# Nanobody rounds against a glycosyltransferase family 2 protein

The target is a bacterial glycosyltransferase family 2 protein, possibly one domain of it. The binder is a nanobody, numbered here straight along its chain, not by an antibody scheme. Every structure and binding effect on this page is a computed prediction; nothing has been measured.

Target sequence: MMKNQPLVSIITPFLNTETFIREAIESVLIQSYENWELLLVDDGSTDGSTAIAQEYASLYPEKVHYLDHDGHQNCGKSTSRNLGISKAKGKYIAFLDADDVFLPQKLEQQVAILESQPETGTGYGAHSTLA

Starting design: QVQLQESGGGLVQAGGSLRLSCAASGRTISGYIMGWFRQAPGKEREFVAAITWGGAITYDADSVKGRFAISRDNAKNTVYLQMNSLKPEDTAVYYCAANKRPGLASSAERYDYWGQGTQVTVSS

The predicted pose of the binder on its target:
């Protein structure tokens, strides 16, 4: 009866992945689980990656967000993931590399697993990371 | 508002091939998931294939997997359906459709814009 869909923040750092990033982004856009946000973190790309990420952020501005480091700097993958985490609003975090894809039911299945687990306490915890 | 026009249908012998085209006008198709559906006499319209905005991901119905291939050329504002190893049960009117919303694209109710259809008849 209850339709509780916690928000999933998907974090995709990218650097010079113009040949892959479109497929990565589109694999999120087609997820069967609807309550997600996608944080595309540009690590100083010099190829067409930036334009592609910004195109999708323009198409779906409520769900797809383009993030950059100050001065468009290359800060490294870990730093870019941390920038994404700092902006994430979801109960759950998922990481998607810019050269990888999610299967269409990835989020639905992972959220179902985590939501079925017993938990104690207040329900005001930090993010939980999907597998 | 995008307008869609299919072409390339016709009569073909079983085992043969056809290539359907769907020309779009009014808007570029780059912002849409594009799909092909078909409807045989006395049957409900069924999903055939879909292709994402940039063509990175395609989906095929099980009944056509390995035989049909959807593709798109956004510069020509056109979608294609290559149909190989045709069978009499592929006889139907084939429709091109466009969907702007994110999410799974195999469901006909997700598509807001439809072509007029093109007849494909496969003789035994």
């Amino acid at each position: 009866m209850m339709k509780n869909q916690p928000l999933v923040s998907i974090i995709t750092p990218f650097l010079n992945t113009e040949t892959f990033i479109r497929e990565a982004i589109e694999s999120v856009l087609i997820q069967s689980y609807e309550n997600w946000e996608l944080l595309l973190v540009d690590d100083g790309s010099t190829d067409g990656s930036t334009a592609i990420a910004q195109e999708y952020a323009s198409l779906y501005p409520e769900k797809v967000h383009y993030l950059d480091h100050d001065g468009h700097q290359n800060c490294g993958k870990s730093t870019s993931r941390n920038l994404g985490i700092s902006k994430a609003k979801g109960k759950y975090i998922a990481f998607l590399d810019a050269d990888d894809v999610f299967l269409p039911q990835k989020l639905e299945q992972q959220v179902a697993i985590l939501e079925s687990q017993p938990e104690t306490g207040t329900g005001y915890g930090a993010h939980s990371t999907l597998a | 508002q995008v307008q869609l026009q299919e072409s390339g249908g016709g009569l073909v012998q079983a085992g043969g091939s056809l290539r359907l085209s769907c020309a779009a006008s009014g808007r570029t198709i780059s912002g849409y998931i594009m799909g092909w559906f078909r409807q045989a006499p006395g049957k409900e319209r069924e999903f055939v294939a879909a292709i994402t905005w940039g063509g990175a991901i395609t989906y095929d119905a099980d009944s056509v997997k390995g035989r049909f291939a959807i593709s798109r050329d956004n510069a020509k504002n056109t979608v294609y359906l290559q149909m190989n190893s045709l069978k009499p049960e592929d006889t139907a009117v084939y429709y091109c459709a466009a969907n702007k919303r994110p999410g799974l694209a195999s469901s006909a109710e997700r598509y807001d814009y439809w072509g007029q259809g093109t007849q494909v008849t496969v003789s035994s």

The mutations fall in the binder's three variable loops, CDR1, CDR2 and CDR3. The starting design is the first incumbent, and its modelled placement on the target is too uncertain to read contacts from. Each round mutates the current incumbent.

## 1. Glycine in place of Thr52, leucine in place of Tyr59

Both mutations sit in CDR2. Honestly, the double mutant looks like a step backward in the predictions, so the starting design stays the incumbent. Neither version has a placement clear enough to show what Thr52 or Tyr59 does, so the contacts cannot explain the result or separate the two changes.

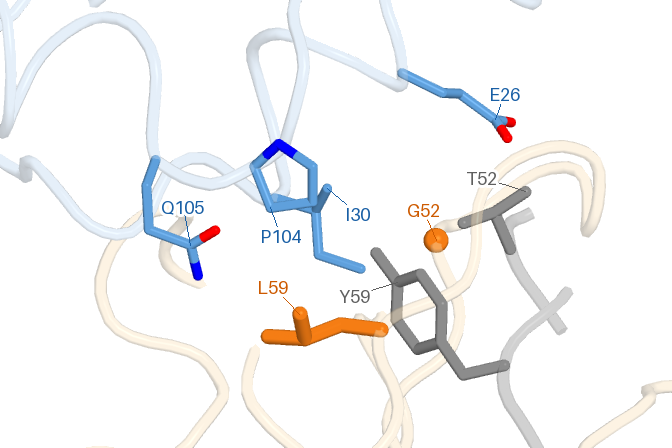
Glycine in place of Thr52 and leucine in place of Tyr59, with the old side chains gray, the new ones orange and target residues Glu26, Ile30, Pro104 and Gln105 blue. These views use one predicted model apiece and draw its polar contacts as dashes; some don't hold up in repeat predictions, and the text doesn't count them.

## 2. Methionine in place of Arg101, isoleucine in place of Pro102

This round moves to CDR3, removing a positive charge and a rigid proline. The sequence containing both mutations is predicted to bind the target more loosely, and the incumbent holds. With no dependable placement before or after, the cause stays open.

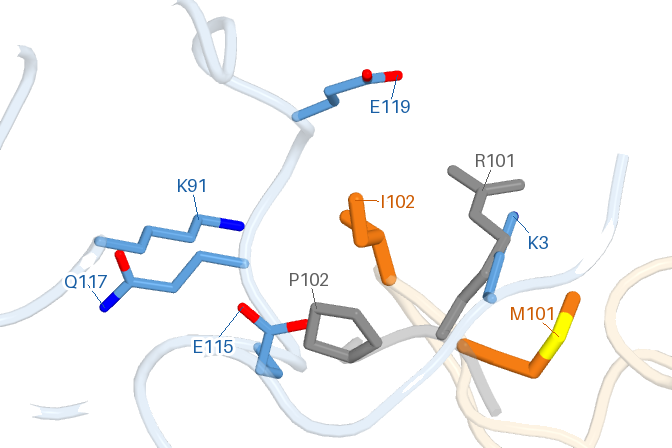
Isoleucine in place of Pro102 and methionine in place of Arg101, the old binder laid onto the new pose, with target residues Lys3, Lys91, Glu115, Gln117 and Glu119.

## 3. Valine in place of Ile57, asparagine in place of Gly103

One mutation trims a CDR2 side chain slightly; the other gives a CDR3 glycine a polar side chain. The double variant shows poorer predicted binding and is dropped. Again the models support no contact-level explanation, and the pair cannot be split.

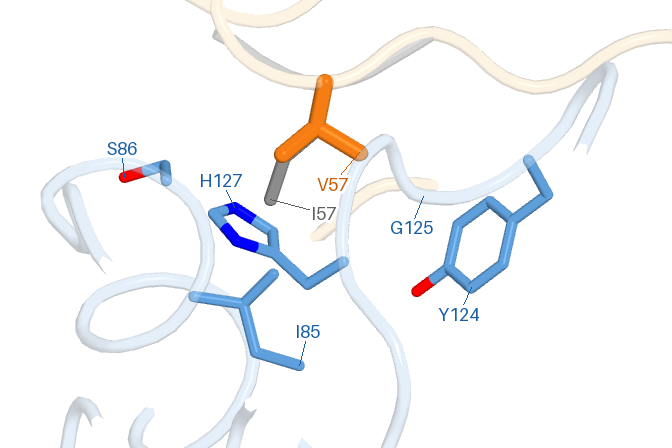
Valine in place of Ile57, the old binder laid onto the new pose, with target residues Ile85, Ser86, Tyr124, Gly125 and His127.

## 4. Isoleucine in place of Thr52, lysine in place of Gly103

Position 52 gets a greasy side chain and position 103 a long, positively charged one. Honestly, this mutant looks like another predicted step backward, and the incumbent is unchanged. The placement remains unclear, so neither mutation can be singled out.

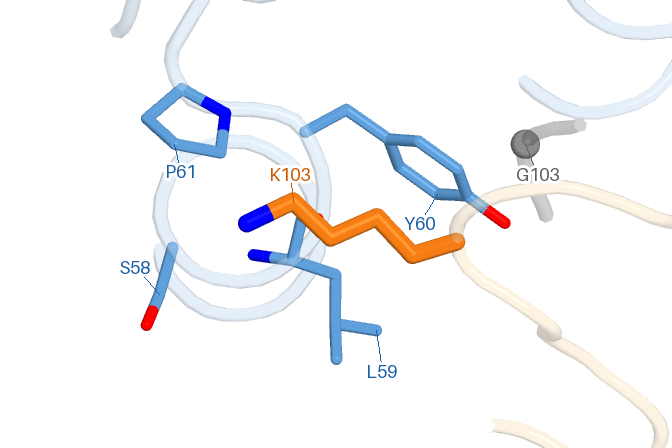
Lysine in place of Gly103, the old binder laid onto the new pose, with target residues Ser58, Leu59, Tyr60 and Pro61.

## 5. Threonine in place of Gly103

Here position 103 is tested alone, with a modest, branched side chain. The sequence containing Thr103 is predicted to bind the target more loosely, so Gly103 stays. The drop belongs to this mutation, but the models show no reliable contacts to account for it.

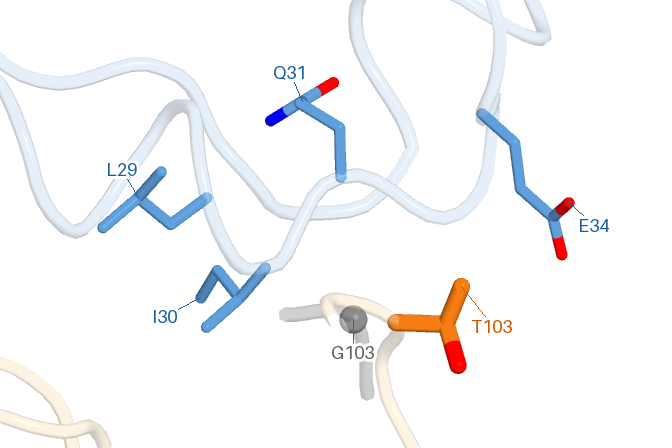
Threonine in place of Gly103, with target residues Leu29, Ile30, Gln31 and Glu34.

## 6. Leucine in place of Gly54

This single mutation puts a bulky greasy side chain on a CDR2 glycine. The Leu54 variant shows poorer predicted binding, and Gly54 is kept. Without a settled placement, the reason cannot be read from the interface.

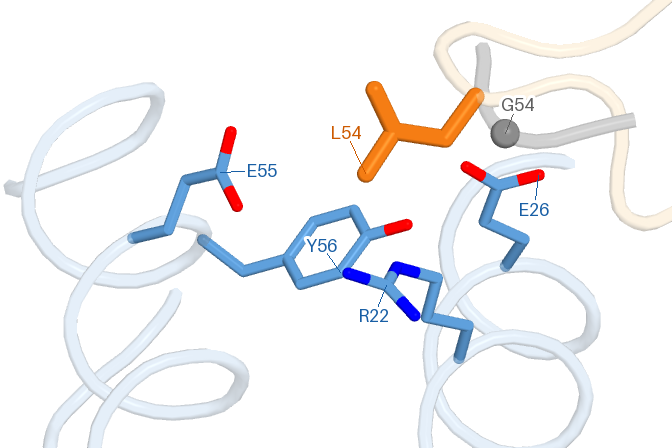
Leucine in place of Gly54, with target residues Arg22, Glu26, Glu55 and Tyr56.

## 7. Valine in place of Thr52

Position 52 is now changed alone. Honestly, the Val52 mutant looks like a large predicted improvement, and it becomes the incumbent. The model now settles on a clear placement, where Val52 rests against the target's Glu26 and Leu29. Valine is close to threonine in size but lacks its hydroxyl, so a likely reason is that the greasier side chain suits Leu29 better.

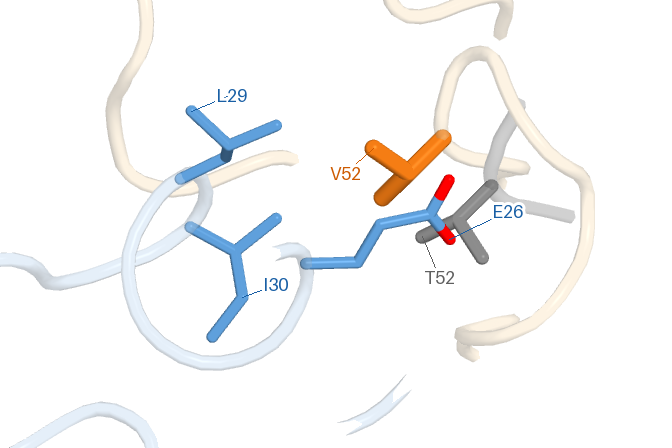
Valine in place of Thr52, with target residues Glu26, Leu29 and Ile30.

## 8. Serine in place of Gly31, valine in place of Ile57

In the incumbent, the backbone of Gly31 (CDR1) hydrogen-bonds to the target's Tyr60. Ile57 lies against Glu23, Glu26 and Ser27, and its backbone bonds to Glu26. The sequence containing both mutations is predicted to bind the target much more loosely, so it is discarded. The clear placement disappears, taking both sets of contacts with it, and this round cannot say which mutation is responsible.

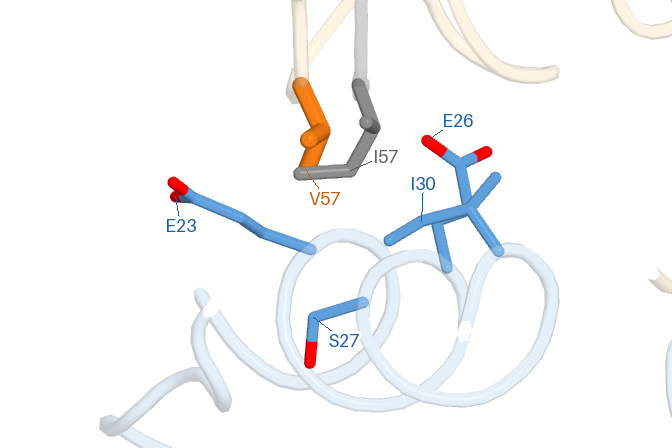
Valine in place of Ile57, with target residues Glu23, Glu26, Ser27 and Ile30.

## 9. Leucine in place of Ala56, leucine in place of Tyr59

This CDR2 pair shows poorer predicted binding, and the incumbent stays. Leu56 keeps what Ala56 had: packing against the target's Arg22 and Glu23, and a backbone hydrogen bond to Glu26. Leu59, however, loses Tyr59's contact with Ile30 and Pro104. Elsewhere, the binder's Trp53 no longer packs against the target's Leu59, and Ile57 loses its backbone bond to Glu26. These losses plausibly explain the drop, though not which mutation causes it.

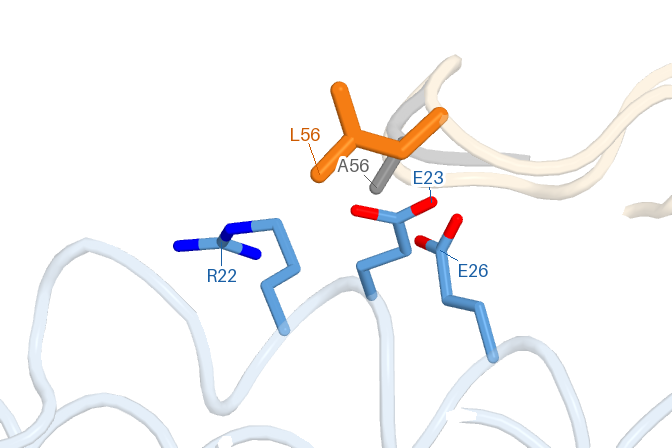
Leucine in place of Ala56, with target residues Arg22, Glu23 and Glu26.

## 10. Alanine in place of Tyr59, isoleucine in place of Leu104

Honestly, this mutant looks like a predicted improvement, and both mutations carry forward. Ala59 gives up Tyr59's contact with the target's Ile30 and Pro104, while Ile104, in CDR3, keeps Leu104's place against Ser32. Ile57 gains packing against Ile30, a greasy match that may help offset the loss. The tyrosine's contact therefore seems dispensable here, but the gain cannot be assigned to either mutation.

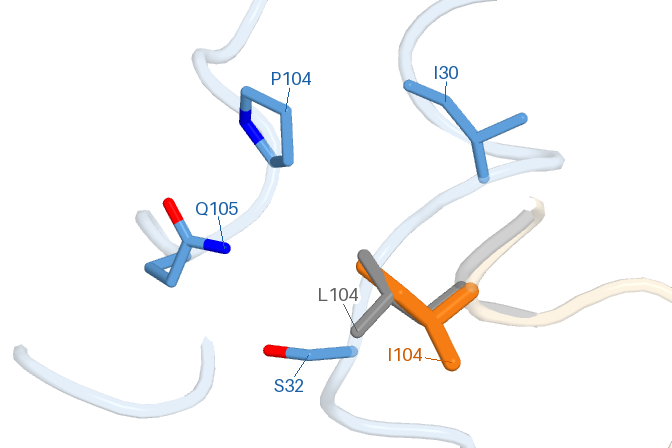
Isoleucine in place of Leu104, with target residues Ile30, Ser32, Pro104 and Gln105.

## 11. Asparagine in place of Gly103

Gly103 now has a visible role: its backbone and that of the target's Leu29 share a hydrogen bond. The sequence containing Asn103 is predicted to bind the target much more loosely, and the incumbent stays. The clear placement is lost along with that bond. Glycine has no side chain, so the likely problem is added bulk at a tight spot, which also fits the poor result with threonine.

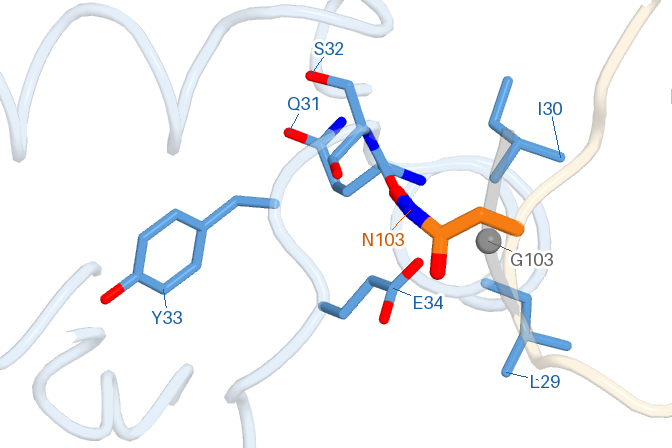
Asparagine in place of Gly103, with target residues Leu29, Ile30, Gln31, Ser32, Tyr33 and Glu34.

## 12. Glutamate in place of Gly54, phenylalanine in place of Pro102

This double variant shows much poorer predicted binding and is dropped. Before the change, Gly54's backbone hydrogen-bonds to the target's Glu26, and Pro102 packs against Leu29, Trp36 and Tyr60. Afterward, no dependable placement remains. A negative charge brought close to Glu26 may be part of the trouble, but the larger Phe102 could matter equally.

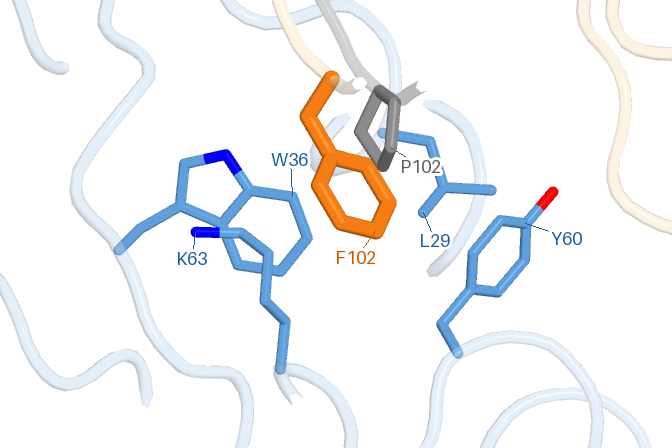
Phenylalanine in place of Pro102, with target residues Leu29, Trp36, Tyr60 and Lys63.

## 13. Methionine in place of Gly54, valine in place of Ala105

Honestly, this mutant looks like a large predicted step backward, and neither mutation is kept. Yet contacts are added: Met54 reaches Arg22 and Tyr56 while keeping the backbone bond to Glu26, and Val105 touches Ile30, where Ala105 had no steady contact. The recorded loss is Trp53's hydrogen bond to the target's Glu55. That may contribute, but it hardly explains so large a drop.

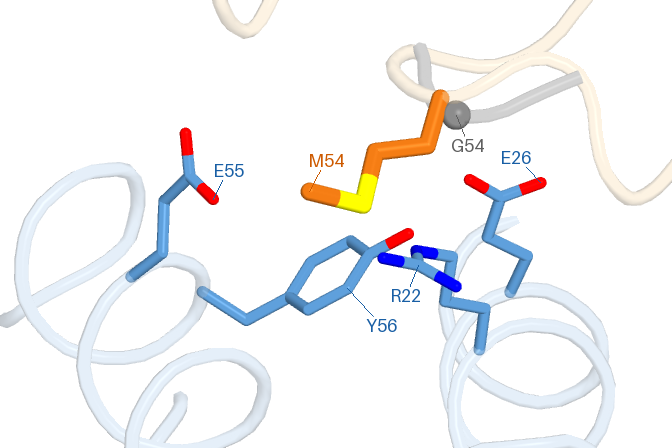
Methionine in place of Gly54, with target residues Arg22, Glu26, Glu55 and Tyr56.

## 14. Valine in place of Ile57, valine in place of Ala105

The sequence containing both valines is predicted to bind the target more tightly, and it becomes the incumbent. Val57 gives up Ser27 but keeps Glu23, Glu26, Ile30 and the backbone bond to Glu26. Val105 again packs against Ile30, a greasy pairing that probably helps. The two contributions remain unseparated. Still, Val57 is evidently tolerated in this setting, despite its part in two losing pairs.

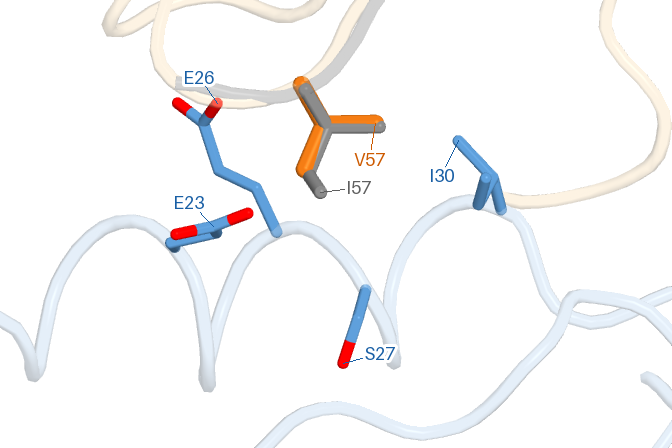
Valine in place of Ile57, with target residues Glu23, Glu26, Ser27 and Ile30.

## 15. Aspartate in place of Gly31

The Asp31 variant shows much poorer predicted binding, so Gly31 stays. Its backbone hydrogen bond to the target's Tyr60 goes, as does the clear placement. A side chain of any kind may be unwelcome here: serine also failed, though alongside Val57.

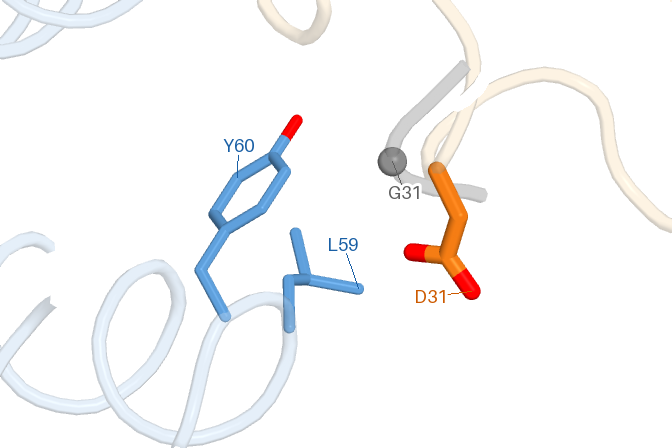
Aspartate in place of Gly31, the variant laid onto the earlier design's pose, with target residues Leu59 and Tyr60.

## The final design

The overall best is the incumbent from round 14. It carries Val52, Val57, Ala59, Ile104 and Val105, and is predicted to bind far better than the starting design.

Final sequence: QVQLQESGGGLVQAGGSLRLSCAASGRTISGYIMGWFRQAPGKEREFVAAIVWGGAVTADADSVKGRFAISRDNAKNTVYLQMNSLKPEDTAVYYCAANKRPGIVSSAERYDYWGQGTQVTVSS

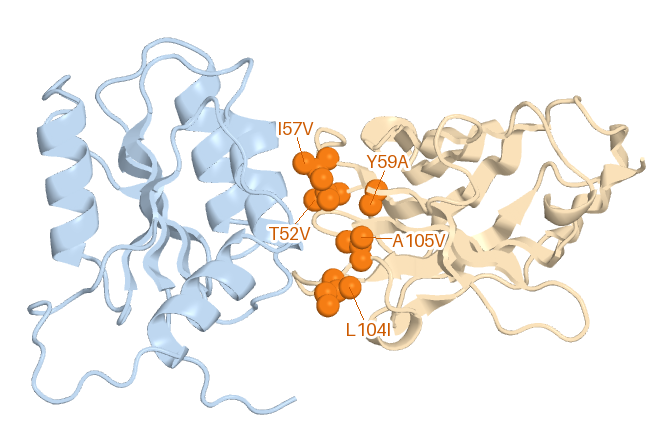
The whole final complex, with the target pale blue, the binder pale orange and the side chains that differ from the start shown as orange spheres.

## What this target wants from a binder

The predictions favor compact, greasy side chains from CDR2 and CDR3 around the target's Leu29 and Ile30. Val52 has the clearest support, having been tested alone. Val57 and Val105 also fit, but they won together. At position 59, alanine sits in a winning pair and leucine in two losing ones, so a large side chain is not required.

Glycine is favored at 31, 54 and 103, where backbone hydrogen bonds reach Tyr60, Glu26 and Leu29. Every replacement tried there lost. The evidence is firmest at 103, where threonine and asparagine each failed alone; aspartate at 31 and leucine at 54 also failed alone.

Pro102 is worth keeping against Leu29, Trp36 and Tyr60, although its replacements were only tried in pairs. Trp53, which packs on Tyr56 and Leu59 and hydrogen-bonds to Glu55, and Arg110, which forms a salt bridge with Glu34, look useful but were never mutated. Above all, the predictions advise against filling the glycine positions merely to gain contacts: Met54 came with more of them, in a design that fared far worse.